# Nanobody substitutions against a WYL domain-containing protein

The binder, a nanobody, covered a strand and a neighboring aromatic patch on a WYL domain-containing protein from Coriobacteriia. None of the binders here was made or assayed, and all structures and binding effects are computed.

Target sequence: MIYYTDDSRRRVSRFDAEQQVCETYDFTLGRWVFDTEVFGTQSGDLWLDEIGQKEAETIIRKRDKALHR

Starting nanobody: QVQLVESGGGVVQTGDSLMLSCTVSGHISDDALLGWFRQTPRKQREFVAAIRRGSDKEIYGNSVKGRFTVSRDNAKNMVYLRMNSLKPEDTAVYFCAVSQIERYGGGRIKVRVYWGQGTQVTVSS

Here is the predicted structure of the unmutated complex.
């Protein structure tokens, strides 16, 4: 499993190379969803950085807490 | 650098079948994601189906699962959408798309998406 985030560290995506499945964490639903947004990027380039699993979990916890209010 | 041309759209009746084709020209990676989307004037673009060049795994939107089939021919750089049991609500402009990753070292990647111009599918009642 390889994890990615954007420059703002607000988006977390994961890629399962064995299953060939890409997912993004949906902060509204609170779960991983199939990533159709890689097709739906409308403003041009999407830049991502590979991150570790712990960093991915930290980003998710921090943003979930901020959005939960 | 990458061009996509859809064909096979047209006007059909409820219950009919139709097959869309997409010719991909230019260089695409072995792990590129090939997909179909559709759009009506009053809705945002809806995911229909996708398949990776390096995998046989087929991915479908909920509204078309069981009725539509995505496939590809890597030797010809083609992707297909077979649509069965068509309904009036399937009326839309259908777009072919390719998503691929460009790698820049140090774990940095760029996701590039290419779109076709679309082909109209109209399903009459």
């Amino acid at each position: 499993m390889i994890y990615y985030t954007d420059d703002s560290r607000r988006r977390v995506s994961r890629f399962d190379a064995e299953q060939q499945v890409c997912e993004t964490y949906d902060f509204t639903l609170g779960r991983w969803v199939f990533d159709t947004e890689v097709f739906g990027t409308q403003s041009g380039d999407l830049w991502l950085d590979e991150i570790g699993q712990k960093e991915a979990e930290t980003i998710i916890r921090k943003r979930d807490k901020a959005l939960h209010r | 650098q990458v061009q996509l041309v859809e064909s096979g759209g047209g006007v059909v009746q409820t219950g009919d079948s139709l097959m869309l084709s997409c010719t991909v020209s230019g260089h695409i990676s072995d792990d590129a994601l090939l997909g179909w989307f559709r759009q009506t004037p009053r809705k945002q673009r809806e995911f229909v189906a996708a398949i990776r060049r390096g995998s046989d795994k087929e991915i479908y939107g909920n509204s078309v699962k069981g009725r539509f089939t995505v496939s590809r021919d890597n030797a010809k750089n083609m992707v297909y959408l077979r649509m069965n049991s068509l309904k009036p609500e399937d009326t839309a402009v259908y777009f072919c798309a390719v998503s691929q990753i460009e790698r820049y070292g140090g774990g940095r990647i760029k996701v590039r998406v290419y779109w076709g111009q679309g082909t109209q599918v109209t399903v009459s009642s």

Residues are numbered sequentially along each chain, without an antibody numbering scheme. At the start, CDR3 paired with the target strand spanning Asp45 to Glu50. Framework and loop side chains surrounded the target's Phe39, while CDR2 reached its Gln20, Val21 and Phe34. Each mutant was built from, and compared with, the running best, initially the starting nanobody.

## 1. Ala97Gly and Gly107Asp

Against the target, the Ala97Gly and Gly107Asp form was predicted to perform worse than the running best. In CDR3, Ala97 had touched the target's Phe39, and Gly107 had shared a backbone hydrogen bond with its Glu50. The mutant could not be placed reliably, so its contacts are unknown.

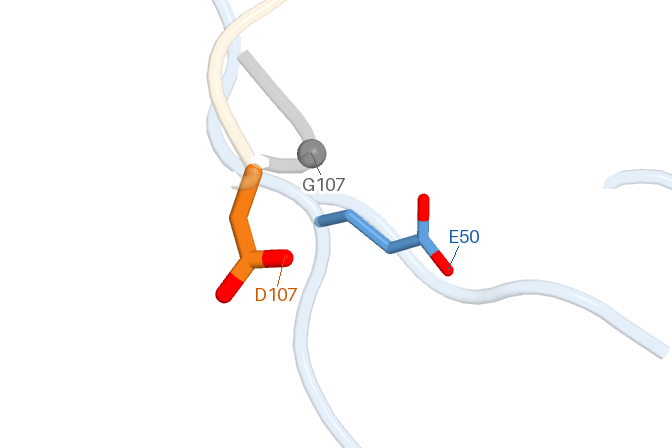
Gly107Asp near the target's Glu50, with the old side chain in gray, the new in orange and target residues in blue. Each close-up shows one of several predicted models, with close polar atoms joined by dashes; a bond that most other predictions lack is treated as absent in the text.

## 2. Val111Ile

Val111Ile left computed binding about the same and was not kept. Like valine, the isoleucine in CDR3 lay against the target's Val38 and Leu46 and hydrogen-bonded to Leu46 through the backbone. This hydrophobic site apparently accommodated either branched side chain.

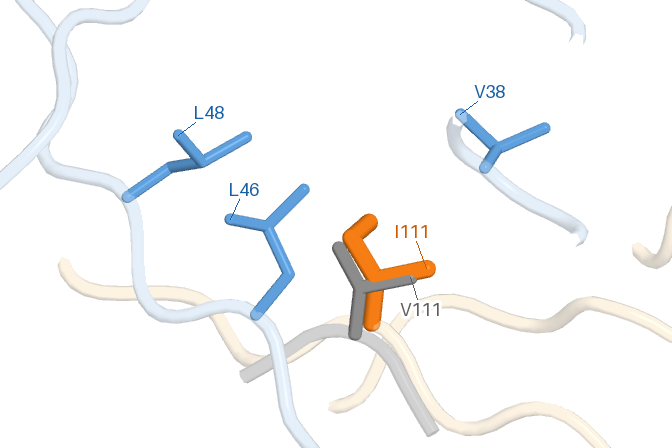
Val111Ile with the target's Val38, Leu46 and Leu48.

## 3. Tyr104Phe and Lys110Ile

Under Tyr104Phe and Lys110Ile, the modelled interface became weaker. Both CDR3 positions still touched the target's Trp47, but isoleucine could not reproduce the lysine's salt bridge to target Asp45. That loss is a plausible cause, although neither substitution was tried alone.

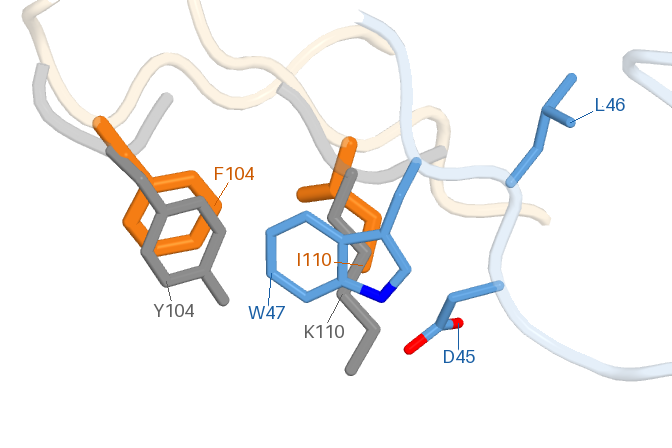
Lys110Ile and Tyr104Phe with the target's Asp45, Leu46 and Trp47.

## 4. Gly107Ala

If Gly107Ala was made, the binder was expected to bind worse. Alanine retained the backbone hydrogen bond to the target's Glu50 and added contact with that residue. With no interaction lost, the cost may lie in loop geometry, since glycine allows backbone angles that strain other residues.

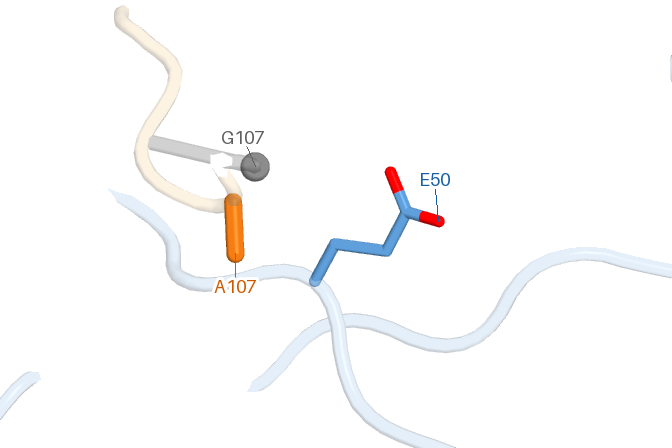
Gly107Ala beside the target's Glu50.

## 5. Arg52Ser and Arg108Lys

With Arg52Ser and Arg108Lys, the binder was predicted to hold the target less firmly. In CDR2, Arg52 had rested on the target's Gln20, which serine only grazed, although binder Gly54 gained a hydrogen bond there. In CDR3, lysine kept the arginine's salt bridge to target Asp49 but not that to Asp7. Either shortened side chain could have been responsible.

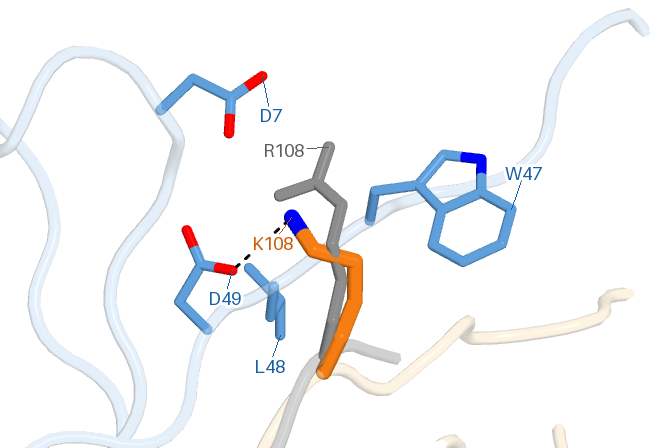
Arg108Lys with the target's Asp7, Trp47, Leu48 and Asp49.

## 6. Asp31Ser and Val113Ser

The Asp31Ser and Val113Ser form was predicted to outperform the running best, and replaced it. Position 31 in CDR1 had no lasting target contact before or after. In CDR3, Ser113 preserved the valine's contact with target Phe39 and added a hydrogen bond to its backbone. A hydroxyl suits an exposed backbone group, though this pair did not separate the two effects.

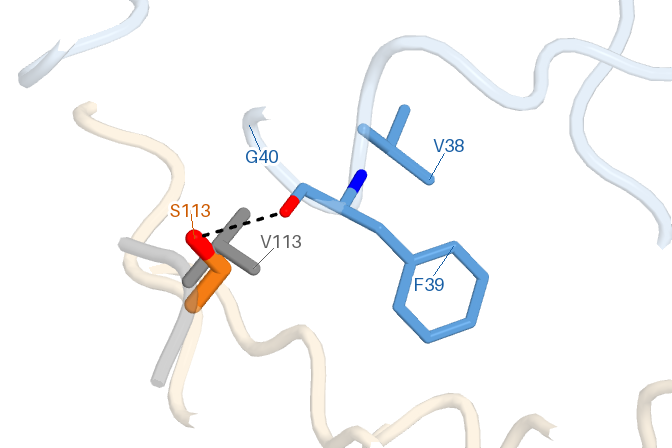
Val113Ser with the target's Val38, Phe39 and Gly40.

## 7. Ala50Glu

For Ala50Glu, the computed result was weaker binding. This CDR2 position still touched the target's Phe34, but the binder's Leu33 lost contact with that ring. A longer, charged side chain probably fitted poorly against the nonpolar surface.

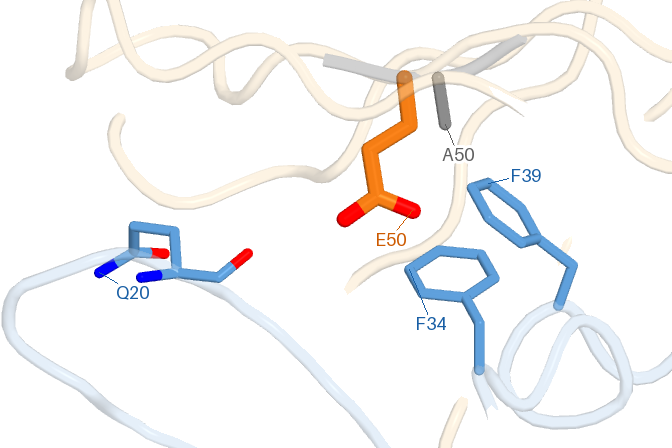
The binder's Ala50Glu with the target's Gln20, Phe34 and Phe39.

## 8. Ser55Asn and Tyr104Glu

Under Ser55Asn and Tyr104Glu, the predicted interface became much weaker. Ser55 in CDR2 had touched and hydrogen-bonded to the target's Gln20, whereas asparagine bonded to the backbone of Gln19. Glu104 remained on target Trp47, but brought negative charge to an already acidic strand. Both changes may have contributed.

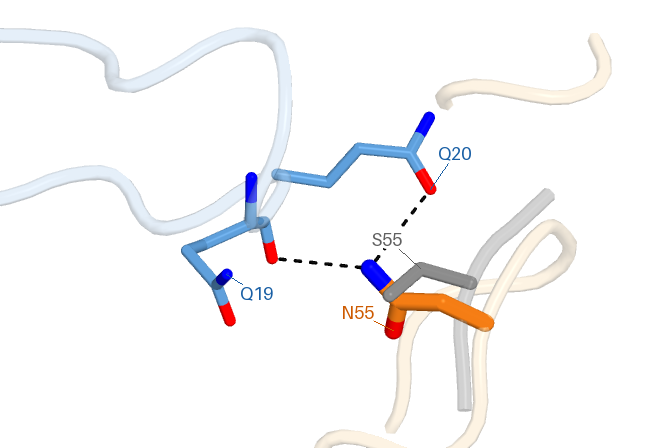
Ser55Asn with the target's Gln19 and Gln20.

## 9. Ser99His and Gly107Ser

Given Ser99His and Gly107Ser, the binder was expected to bind far worse. Histidine in CDR3 lost the serine's hydrogen bond to the backbone of target Val38. The binder's Leu33, Phe37 and Ala97 all lost contact with target Phe39, suggesting that the bulky ring crowded this site. Ser107 kept the backbone bond to target Glu50, but may have added loop strain.

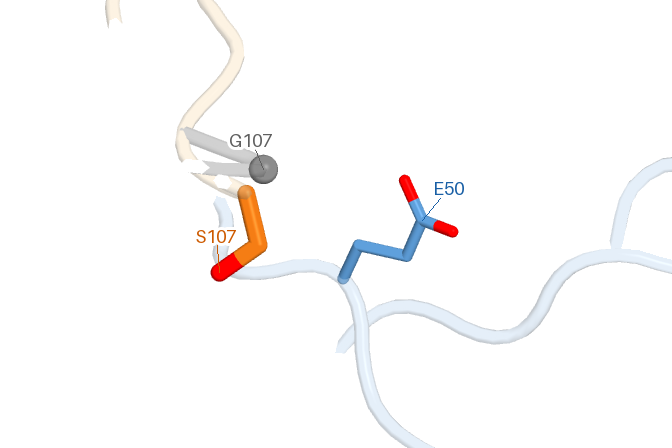
Gly107Ser beside the target's Glu50.

## 10. Arg108Pro

With Arg108Pro, the binder's predicted hold on the target was far weaker, and no dependable binding arrangement emerged. Arginine had lain against the target's Trp47 and formed salt bridges with its Asp7 and Asp49. Proline removed the charge and probably distorted the paired CDR3 strand.

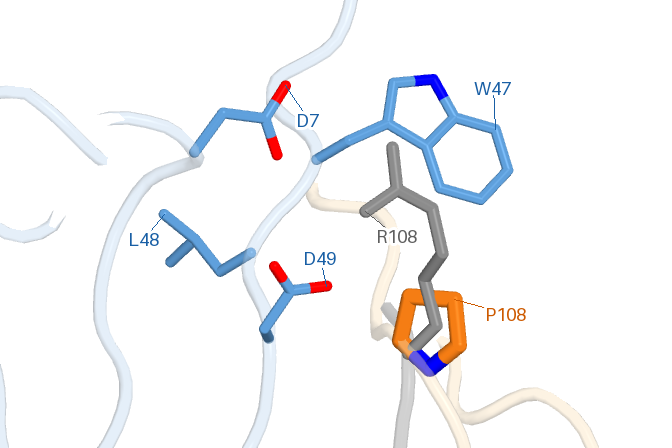
Arg108Pro with the target's Asp7, Trp47, Leu48 and Asp49.

## 11. Gly107Asn

The Gly107Asn form performed worse than the running best in the prediction. Like alanine and serine, asparagine touched the target's Glu50 and preserved the backbone bond. Every replacement of Gly107, alone or paired, fared worse, consistent with a loop that has little tolerance for a side chain there.

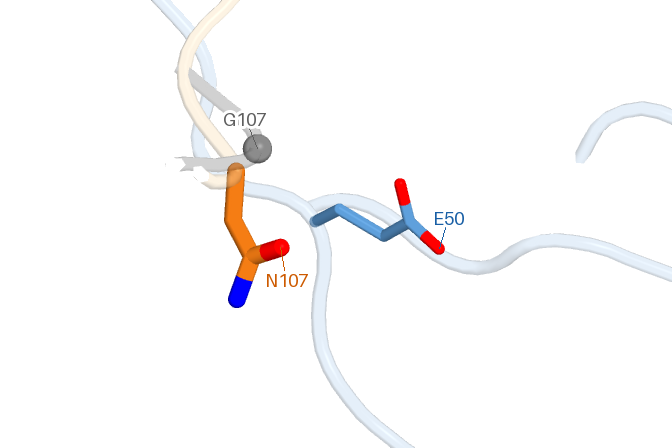
Gly107Asn beside the target's Glu50.

## 12. Leu33Ile and Val111Ile

Leu33Ile with Val111Ile gave tighter computed binding, and both were carried forward. Ile33 in CDR1 added target Cys22 to the leucine's contacts with Phe34 and Phe39. Ile111 shifted its side-chain contact from target Leu46 to Leu48, and the binder's Ile101 and Arg103 reached target Phe15 and Ile2, respectively. Val111Ile alone had been about neutral in an earlier background, so the gain may have come from Ile33 or from the combination.

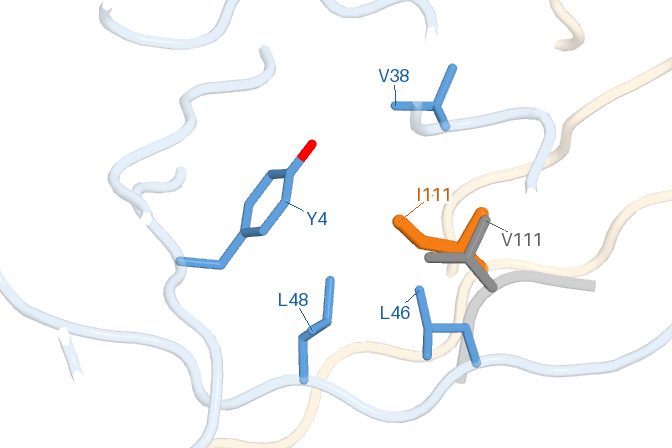
Val111Ile with the target's Tyr4, Val38, Leu46 and Leu48.

## 13. Gly35Asn and Ile109Val

Under Gly35Asn and Ile109Val, the modelled interface weakened greatly. Gly35 had just brushed the target's Phe39. Asparagine made no stable contact, and the binder's Phe37 lost that ring. In CDR3, Val109 kept the target's Tyr4 and Leu48 but no longer reached its Ile2 or Glu50. Crowding at one site and reduced hydrophobic coverage at the other are both plausible causes.

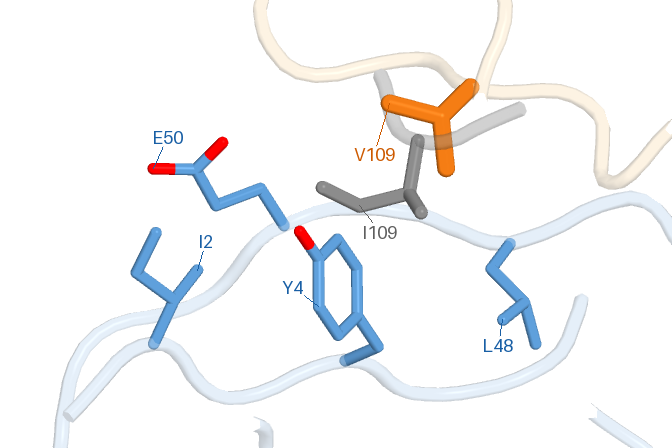
Ile109Val with the target's Ile2, Tyr4, Leu48 and Glu50.

## 14. Arg52Tyr

Once Arg52Tyr was made, the binder was expected to bind better, and this mutant became the running best. Arginine had contacted the target's Gln20. Tyrosine lay across Gln20, Val21 and Cys22 and hydrogen-bonded to the backbone of Gln20 and Cys22. A flat ring bearing a hydroxyl appeared to suit this strand, enough to outweigh the lost salt bridge between binder Arg108 and target Asp49.

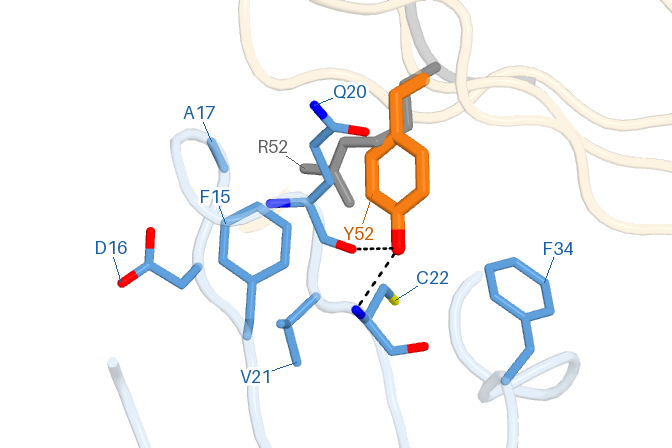
Arg52Tyr with nearby target residues, including Gln20, Val21, Cys22 and Phe34.

## 15. Ile33Val and Ser99Thr

With Ile33Val and Ser99Thr, the binder was predicted to hold the target much less firmly. Val33 retained the isoleucine's partners. Thr99 lost the serine's contact with target Val38 and bonded to the backbone of Gly40 instead, while the binder's Ser55 and Lys57 lost hydrogen bonds to target Gln20. The extra methyl at position 99 may have shifted the binder, though the smaller Val33 could share responsibility.

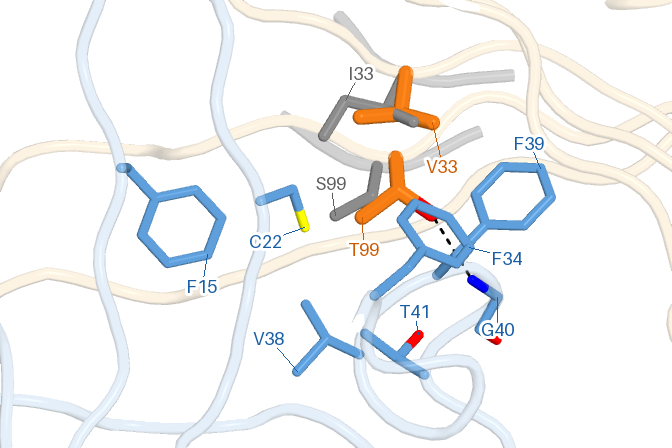
Ile33Val and Ser99Thr with nearby target residues, including Cys22, Phe34, Val38, Phe39 and Gly40.

## 16. Tyr52Arg and Ser113Val

The Tyr52Arg and Ser113Val form, which restored two starting residues, was predicted to perform far worse than the running best. Arg52 still bonded to the target's Gln20 but did not reach Cys22. Val113 touched target Phe39 but lost the serine's hydrogen bonds to the backbone of Val38, Phe39 and Gly44. Salt bridges regained by the binder's Arg108 and Lys110 did not compensate.

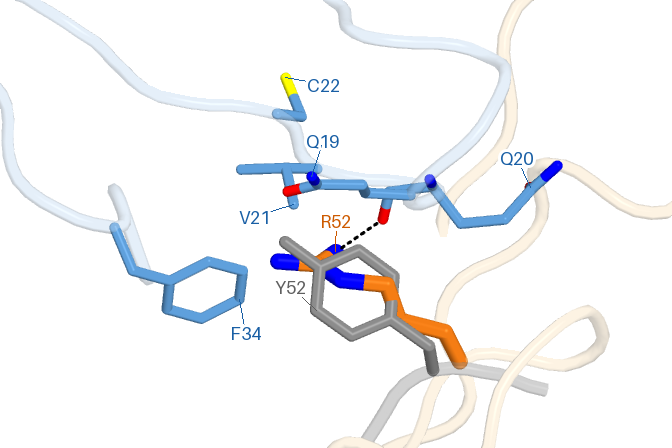
Tyr52Arg with the target's Gln19, Gln20, Val21, Cys22 and Phe34.

## 17. Ser113Val

For Ser113Val alone, computed binding was weaker. The same hydrogen bonds from position 113 disappeared, and the same salt bridges returned. This isolated the benefit of serine, probably from its hydroxyl. The larger decline in the preceding mutant also agreed with a separate contribution from Tyr52.

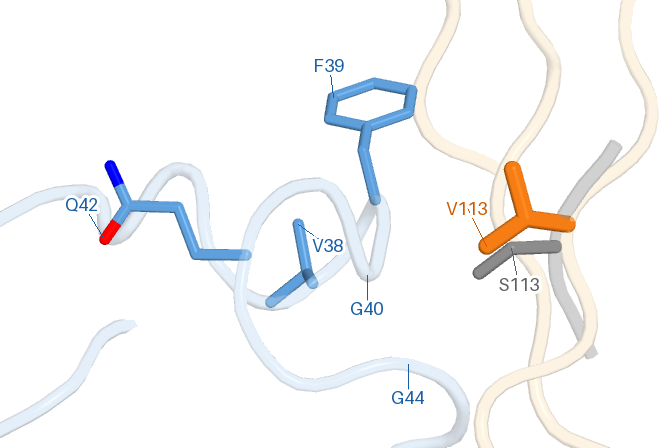
Ser113Val with the target's Val38, Phe39, Gly40, Gln42 and Gly44.

## 18. Lys57Arg and Tyr104Ile

Under Lys57Arg and Tyr104Ile, the predicted interface was about as strong as before, and neither substitution was kept. Arg57 in CDR2 reproduced the lysine's contact with target Gln20, including the hydrogen bond to its backbone. Ile104 stayed on target Trp47, suggesting that an aromatic ring was not essential there.

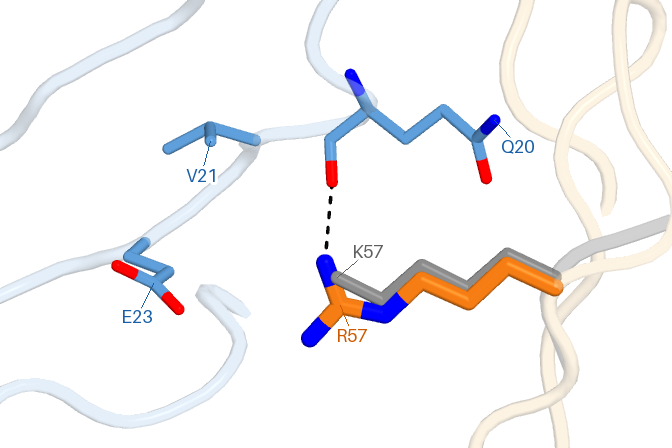
Lys57Arg with the target's Gln20, Val21 and Glu23.

## The final design

The best design overall was mutant 14, carrying Asp31Ser, Leu33Ile, Arg52Tyr, Val111Ile and Val113Ser. It was predicted to bind far better than the starting nanobody, with moderate confidence in the modelled interface.

Final nanobody: QVQLVESGGGVVQTGDSLMLSCTVSGHISDSAILGWFRQTPRKQREFVAAIYRGSDKEIYGNSVKGRFTVSRDNAKNMVYLRMNSLKPEDTAVYFCAVSQIERYGGGRIKIRSYWGQGTQVTVSS

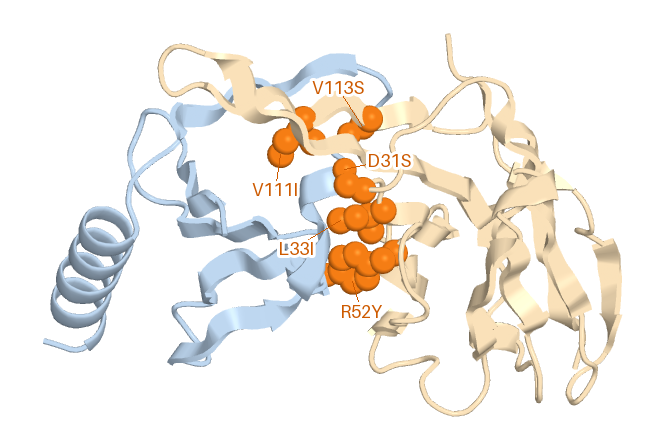
The final complex, with the target in pale blue, the binder in pale orange and side chains that differ from the start as orange spheres.

## What this target wants from a binder

The predictions favored a close nonpolar fit around the target's Phe34 and Phe39, supplied by binder Ile33, Phe37, Phe47, Ala50, Ala97 and Trp115. They also favored hydroxyls able to reach target backbone: Tyr52 at the target's Gln20 and Cys22, and Ser113 at its Val38 and Phe39. Ser99 bonded nearby, and both mutants that enlarged it fared far worse, although each carried another substitution.

Along the target strand from Asp45 to Glu50, the favored designs preserved CDR3 backbone pairing, with glycine at binder position 107 and branched hydrophobic side chains at 109 and 111. Arg108 and Lys110 stayed against target Trp47, but their salt bridges came and went and did not track predicted binding. Position 104 appeared to accept tyrosine or isoleucine.

The clearest things to avoid in the binder, according to the predictions, were a side chain at 107, proline at 108, glutamate at 50, and giving up Tyr52 or Ser113.